# Side-chain substitutions in a minibinder against a MarR family regulator

The starting design is a 91-residue helical minibinder that lays its first two helices against a largely hydrophobic surface of a bacterial MarR family transcriptional regulator.

Target sequence: MPAAEEPAHAKQPGAPLDDRDYAALAAFRHALRRFLTFSEAAATAAGLTGQHYQALLVVRANPSTRQMTINELARQLLIKHNSAVGLVDRLVDQGLLVRKAASDDRRKVELRLTAKGLRVLDRLADRHRAELEHSGPHLRHLLQQLAQAMDHA

Starting design: MINFPALVMIVLNTKDEELKRLIVRFMIFLIKLLIREIRRLKKEGGDEEEIEFLLKELREAAENFKKALNIVPPEFNDGGEELLENYEDEV

Co-folded model of the target and the binder:
Amino acid sequence: MPAAEEPAHAKQPGAPLDDRDYAALAAFRHALRRFLTFSEAAATAAGLTGQHYQALLVVRANPSTRQMTINELARQLLIKHNSAVGLVDRLVDQGLLVRKAASDDRRKVELRLTAKGLRVLDRLADRHRAELEHSGPHLRHLLQQLAQAMDHA
Amino acid sequence: MINFPALVMIVLNTKDEELKRLIVRFMIFLIKLLIREIRRLKKEGGDEEEIEFLLKELREAAENFKKALNIVPPEFNDGGEELLENYEDEV
């Protein structure tokens, strides 16, 4: 218990959560854990880690107006450059990515999915989308229940 | 507490645009709750180790939120870029 009179002394932060909010948060956390467990299992079954899958997805989703360099991949994954190099090395070794030197600066490496990388990514993406077609409406509903609390924050 | 990397994975994989919007709002909400709790503990003379733990949680949450904002269309931002620019000043 905090020093006897303080958080409980009816000093409510801006939009305090009620019992319904806490129930929705707990349900959302549980559904989120189930989704993450699914995602890790699907990646493992494909011979990848979840981070490998995230990397392939980021490369695939990159707009044509932006060069997907190792620095850009590191930035989007919020990992250190050296970690991104290692990640790319593994994906290249598995035949899922290729490195290409940028035409204007040979020290820059541009990343592209191979045909195998696209096939693996498409299968994993289809599995994730199918799972989210099942679980997504529930997740959306729970967040909609929290909408008032989110607005008062 | 809430797994922010899992939220990013949902944003990456769902076709449900409303779910994406709600997840961005939810991430903003959770970050604001963390900020408020850190400020409360600092004001009330709370345990420095607990404050440092929550600061670490806040930084990790902000990092993952940045990933989500890099994925979604700019119109889903809902004030998230401003939050990322300013959250350290708030604590």

Binder helix 1 sits against target F28, L32, F35, L36 and Y53. Helix 2 runs along the target from G136 to A153, and helix 3 touches target L78. All structures and binding effects described here are computed, not measured.

## N3F and F26M

With N3F and F26M, predicted binding is greatly reduced. Binder F3 leaves target L36 for R29, L32 and R33, while binder I2 loses target R29. In helix 2, M26 keeps the phenylalanine's contacts with target L25, F28, L143 and M150 and adds L146. A disturbed N-terminal loop or the loss of a rigid ring could be responsible.

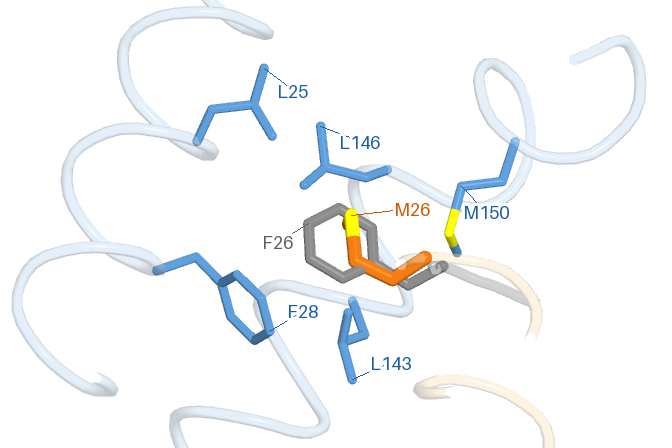
F26M beside target L25, F28, L143, L146 and M150, with the old side chain gray, the new one orange and target residues blue. Throughout, dashed lines are the polar contacts of just the one model drawn; the discussion ignores those that don't recur across predictions.

## K15R and F26L

Pairing K15R with F26L leaves predicted binding essentially unchanged. Binder loop residue 15 trades a salt bridge with target E133 for a position near the like-charged R129. L26 loses target L25 but retains F28, L143 and M150, so an aromatic ring does not appear essential here.

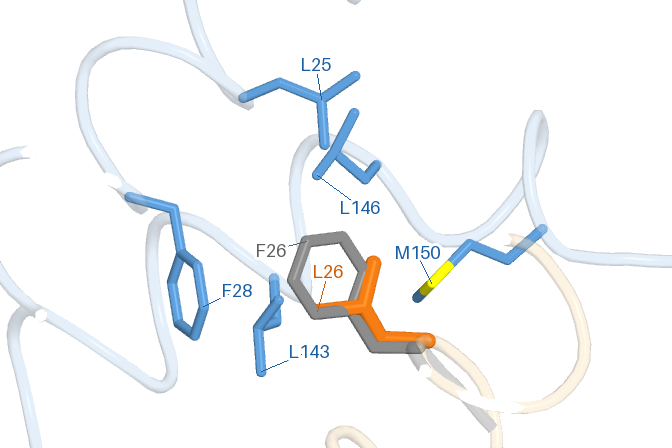
F26L among target L25, F28, L143, L146 and M150.

## P5M and L22V

The modelled interaction stays about as strong with P5M and L22V. Binder position 5 only grazes the target with either side chain. In helix 2, the shorter V22 gives up target Q144 but keeps L143, which may be the more useful hydrophobic partner.

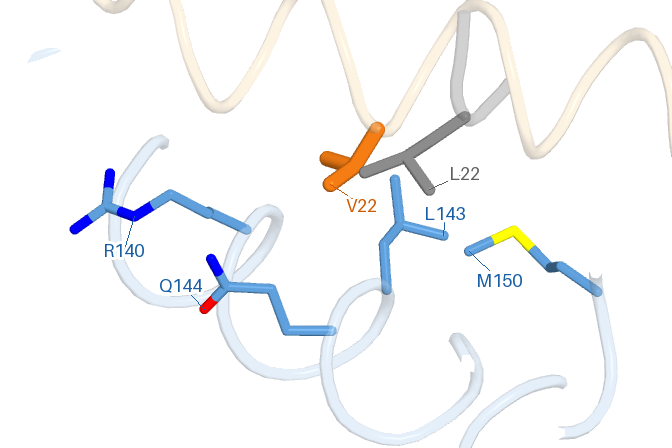
L22V with target R140, L143, Q144 and M150.

## A6Y and K67V

A6Y with K67V is expected neither to help nor to hurt. Binder Y6 rests on target L32 and L36 as alanine does, suggesting room for a large side chain. In helix 3, V67 loses the lysine's contact with target L78 at no evident cost.

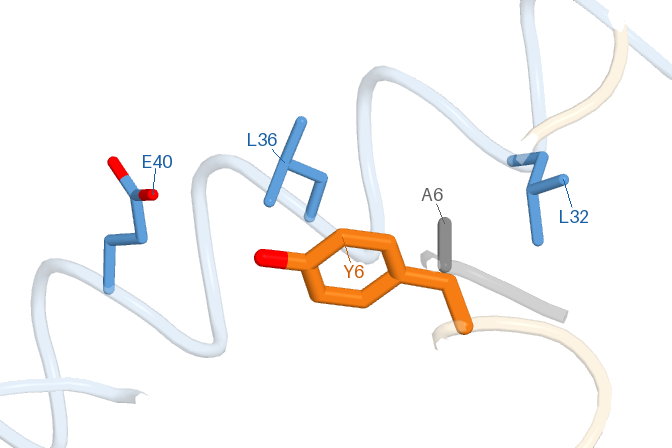
A6Y near target L32, L36 and E40.

## F29W and R40N

Predicted affinity holds steady with F29W and R40N. Binder W29 keeps target L17, A149, M150 and A153, adds L25, and hydrogen-bonds to the A149 backbone, yet these additions bring no net gain. Binder position 40 stays clear of the target.

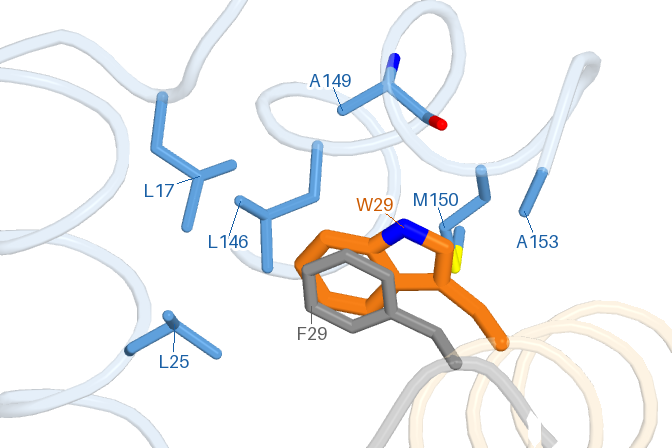
F29W with target L17, L25, L146, A149, M150 and A153.

## L19N and E44I

The predicted effect of L19N and E44I is strongly negative. Binder L19, early in helix 2, lies against target G136, L139 and R140, whereas the small, polar asparagine only brushes R140. Nearby binder E18 and L22 also lose contacts. Position 44 has no stable target contact in either form, so lost hydrophobic packing at 19 is the likelier cause.

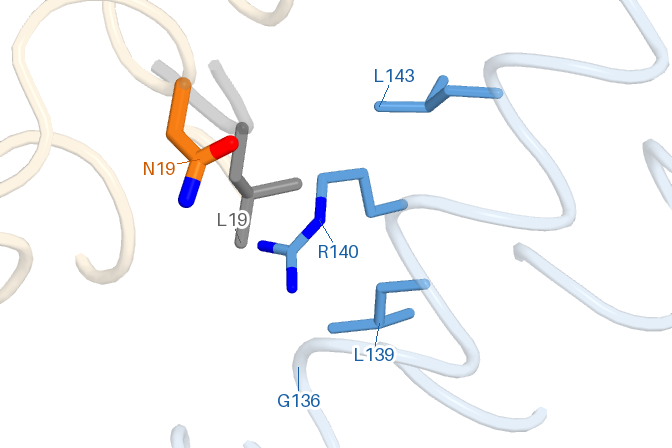
L19N facing target G136, L139, R140 and L143.

## D16W and R25N

The modelled interaction gets much weaker with D16W and R25N. Binder loop residue D16 loses its salt bridge with target R140, and the tryptophan lies on E133, G136 and P137 instead. Binder N25 keeps neither the arginine's salt bridge with target D151 nor its packing on M150. Losing charge pairs at both ends of this helix plausibly explains the result, though their shares are unknown.

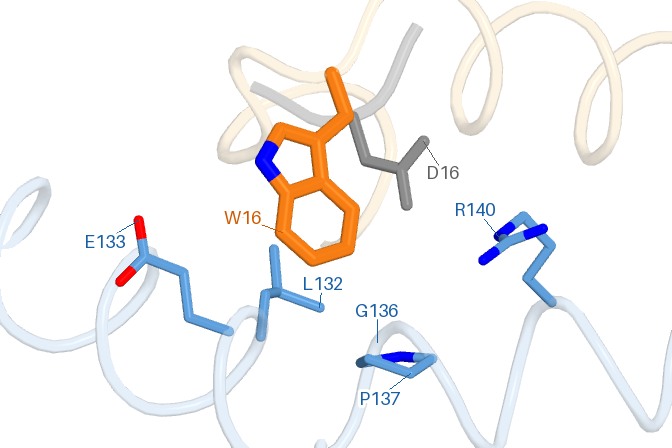
D16W with target L132, E133, G136, P137 and R140.

## A6L and L7S

Predicted affinity decreases sharply with A6L and L7S. Binder L6 keeps target L32 and L36, but S7 loses the leucine's hold on F28 and hardly reaches L32. Since position 6 accepts tyrosine, the small, polar serine against this hydrophobic patch is the more probable culprit.

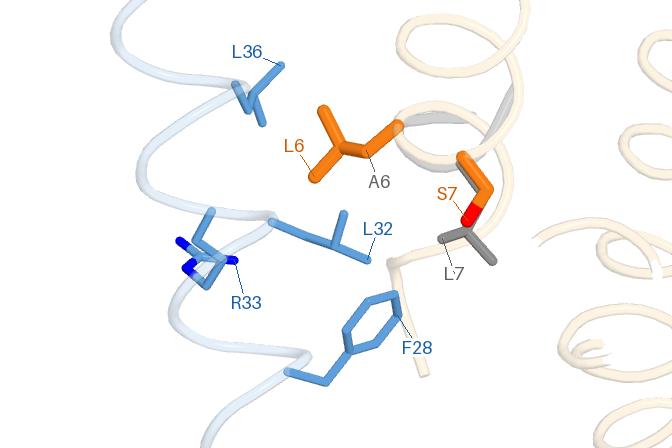
A6L and L7S against target F28, L32, R33 and L36.

## M1Q and R36I

The predicted effect of M1Q and R36I is neutral. Binder residue 1 skims target R29 before and after, and binder residue 36 loses only a glancing contact with target A153. Both appear peripheral.

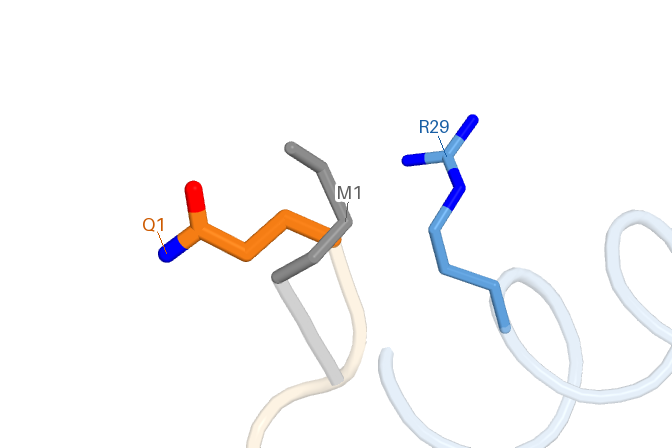
M1Q next to target R29.

## F26I and N70Y

Together, F26I and N70Y are expected to hurt. Binder I26 keeps target L143 and M150 and gains L146, but loses L25 and F28. In helix 3, Y70 newly packs against and hydrogen-bonds to target R75. Isoleucine, branched close to the backbone, may miss a useful F28 contact that leucine preserves, although Y70 could also contribute.

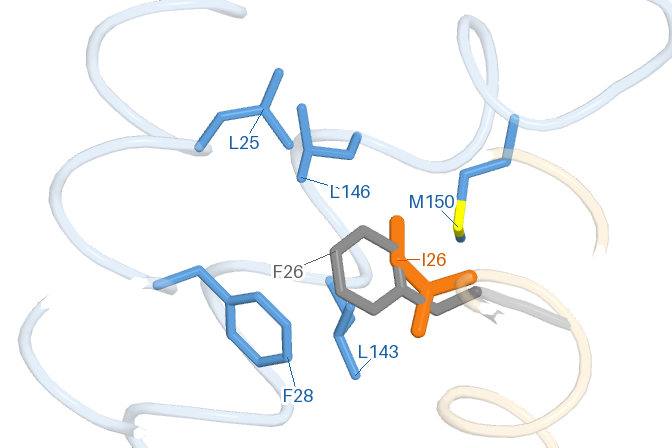
F26I among target L25, F28, L143, L146 and M150.

## L12F and L33M

Predicted binding is improved by L12F and L33M, and this mutant becomes the best design so far. In helix 1, binder F12 offers target L57 a broader surface than leucine does. In helix 2, binder M33 reaches target L17, where leucine has no stable contact. Either added hydrophobic surface could account for the gain.

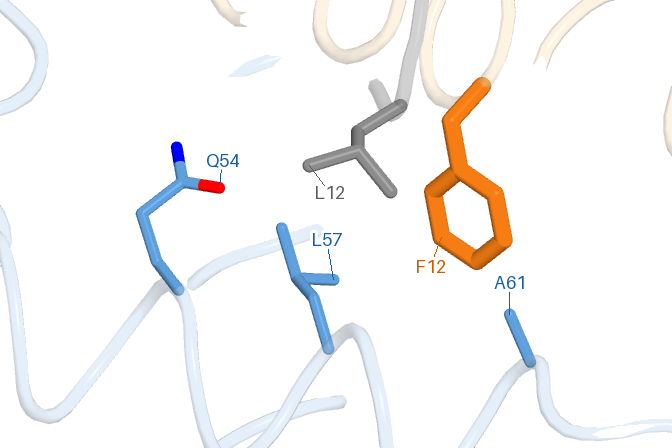
L12F beside target Q54, L57 and A61.

## A6G and F12A

Against the design carrying F12 and M33, A6G and F12A leave predicted affinity about level. Binder G6 has only faint contact with target L32 and L36, and A12 loses L57. Binder M9 and I10 pick up target L36 and L32, respectively, perhaps compensating. The ring at 12 seems dispensable in this setting.

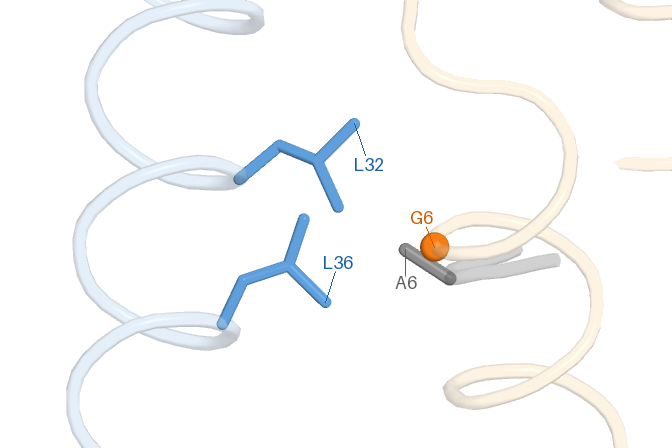
A6G opposite target L32 and L36.

## N3K and F26S

N3K with F26S is expected to hurt considerably. Binder K3 retains target L36, but S26 keeps only M150, losing L25, F28 and L143. Serine probably leaves this hydrophobic pocket underfilled. However, both large losses involving position 26 also alter N3, so a role for that loop residue remains possible.

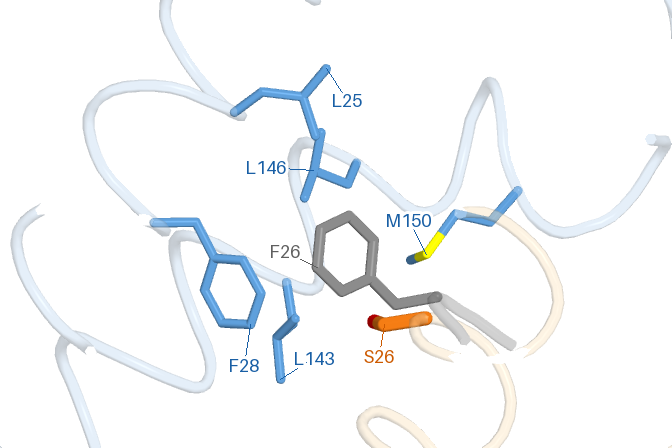
F26S among target L25, F28, L143, L146 and M150.

## F12L and E63L

Predicted binding is effectively unchanged by F12L and E63L. The restored binder L12 still meets target L57, while helix 3 residue 63 exchanges a salt bridge with target R75 for packing on L78. Tolerance of the reversion hints that M33 matters more than F12 in the earlier gain, but the change at 63 could mask a loss.

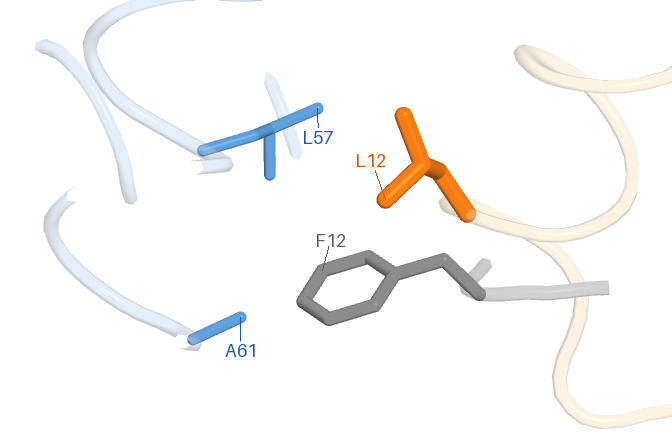
F12L with target L57 and A61.

## N13H and K67Q

Predicted affinity increases with N13H and K67Q, and both join F12 and M33 in the best design so far. In the parent design, binder N13 touches only target H128. The larger histidine also packs on Y53, L57 and A125 and hydrogen-bonds to Y53, restoring a bond seen in the starting design. Binder Q67 keeps the lysine's packing and backbone hydrogen bond with target Q76. The fuller fit of H13 is the more visible explanation, though removing a positive charge near target R75 might also help.

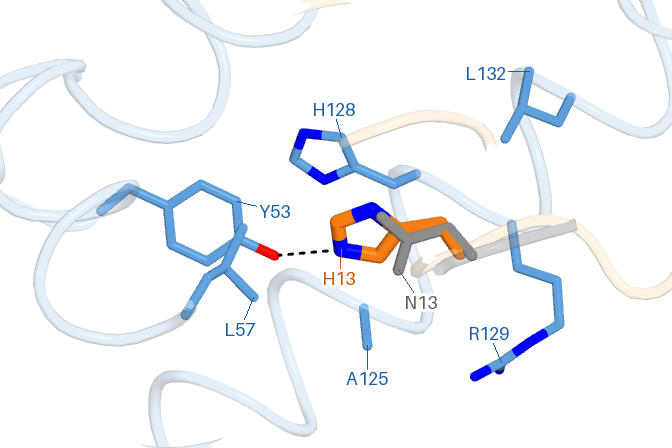
N13H with target Y53, L57, A125, H128, R129 and L132.

## K15Q and L19M

The modelled interaction gets weaker with K15Q and L19M. Binder Q15 stays against target R129 without the lysine's like charge, and M19 keeps target G136, L139 and R140 while adding L143. These seemingly favorable contacts do not explain the decline.

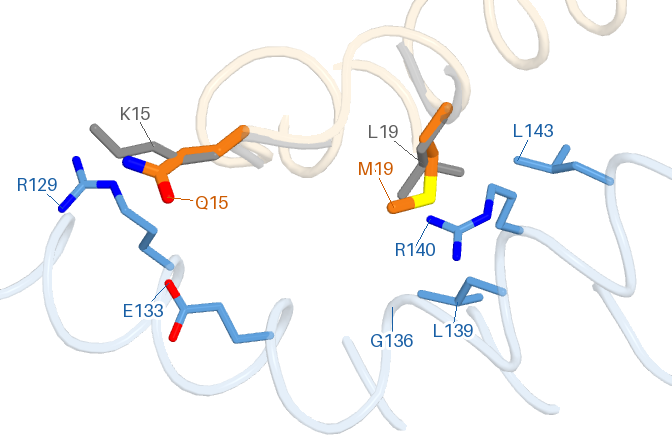
L19M and K15Q with target R129, E133, G136, L139, R140 and L143.

## The resulting design

The best design overall carries L12F, N13H, L33M and K67Q. Its predicted binding is improved over the start, and its interface is modelled with confidence. Here binder F12 also reaches target A61, while the contact between binder M33 and target L17 is no longer evident.

Final design: MINFPALVMIVFHTKDEELKRLIVRFMIFLIKMLIREIRRLKKEGGDEEEIEFLLKELREAAENFKQALNIVPPEFNDGGEELLENYEDEV

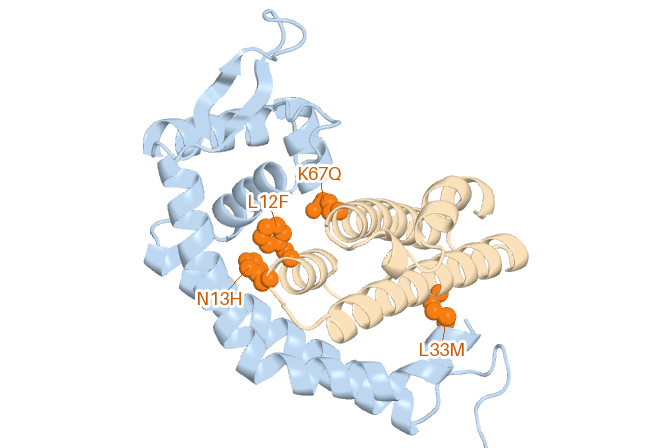
The final complex, with the target pale blue, the binder pale orange and side chains that differ from the start shown as orange spheres.

## What the predictions favor

This target appears to want substantial hydrophobic side chains at a few binder positions: leucine at 7 against target F28 and L32, leucine at 19 against target G136, L139 and R140, and phenylalanine or leucine at 26 between target F28, L143 and M150. Binder 29 accepts either phenylalanine or tryptophan near target L17 and A149. Because every mutant pairs two substitutions, these assignments are inferences.

Around that core, the predictions favor keeping binder D16 paired with target R140 and binder R25 with target D151. They also favor histidine at 13, by target Y53 and H128, together with glutamine at 67, and methionine at 33 together with phenylalanine at 12, although 12 tolerates smaller residues. Binder positions 1, 5, 6, 36 and 40 look permissive.

The main things to avoid are small polar residues at binder 7, 19 or 26 and the loss of both flanking salt bridges. Isoleucine or methionine at 26, methionine at 19 and replacements for N3 deserve caution, since each appears only in mutants with reduced predicted binding.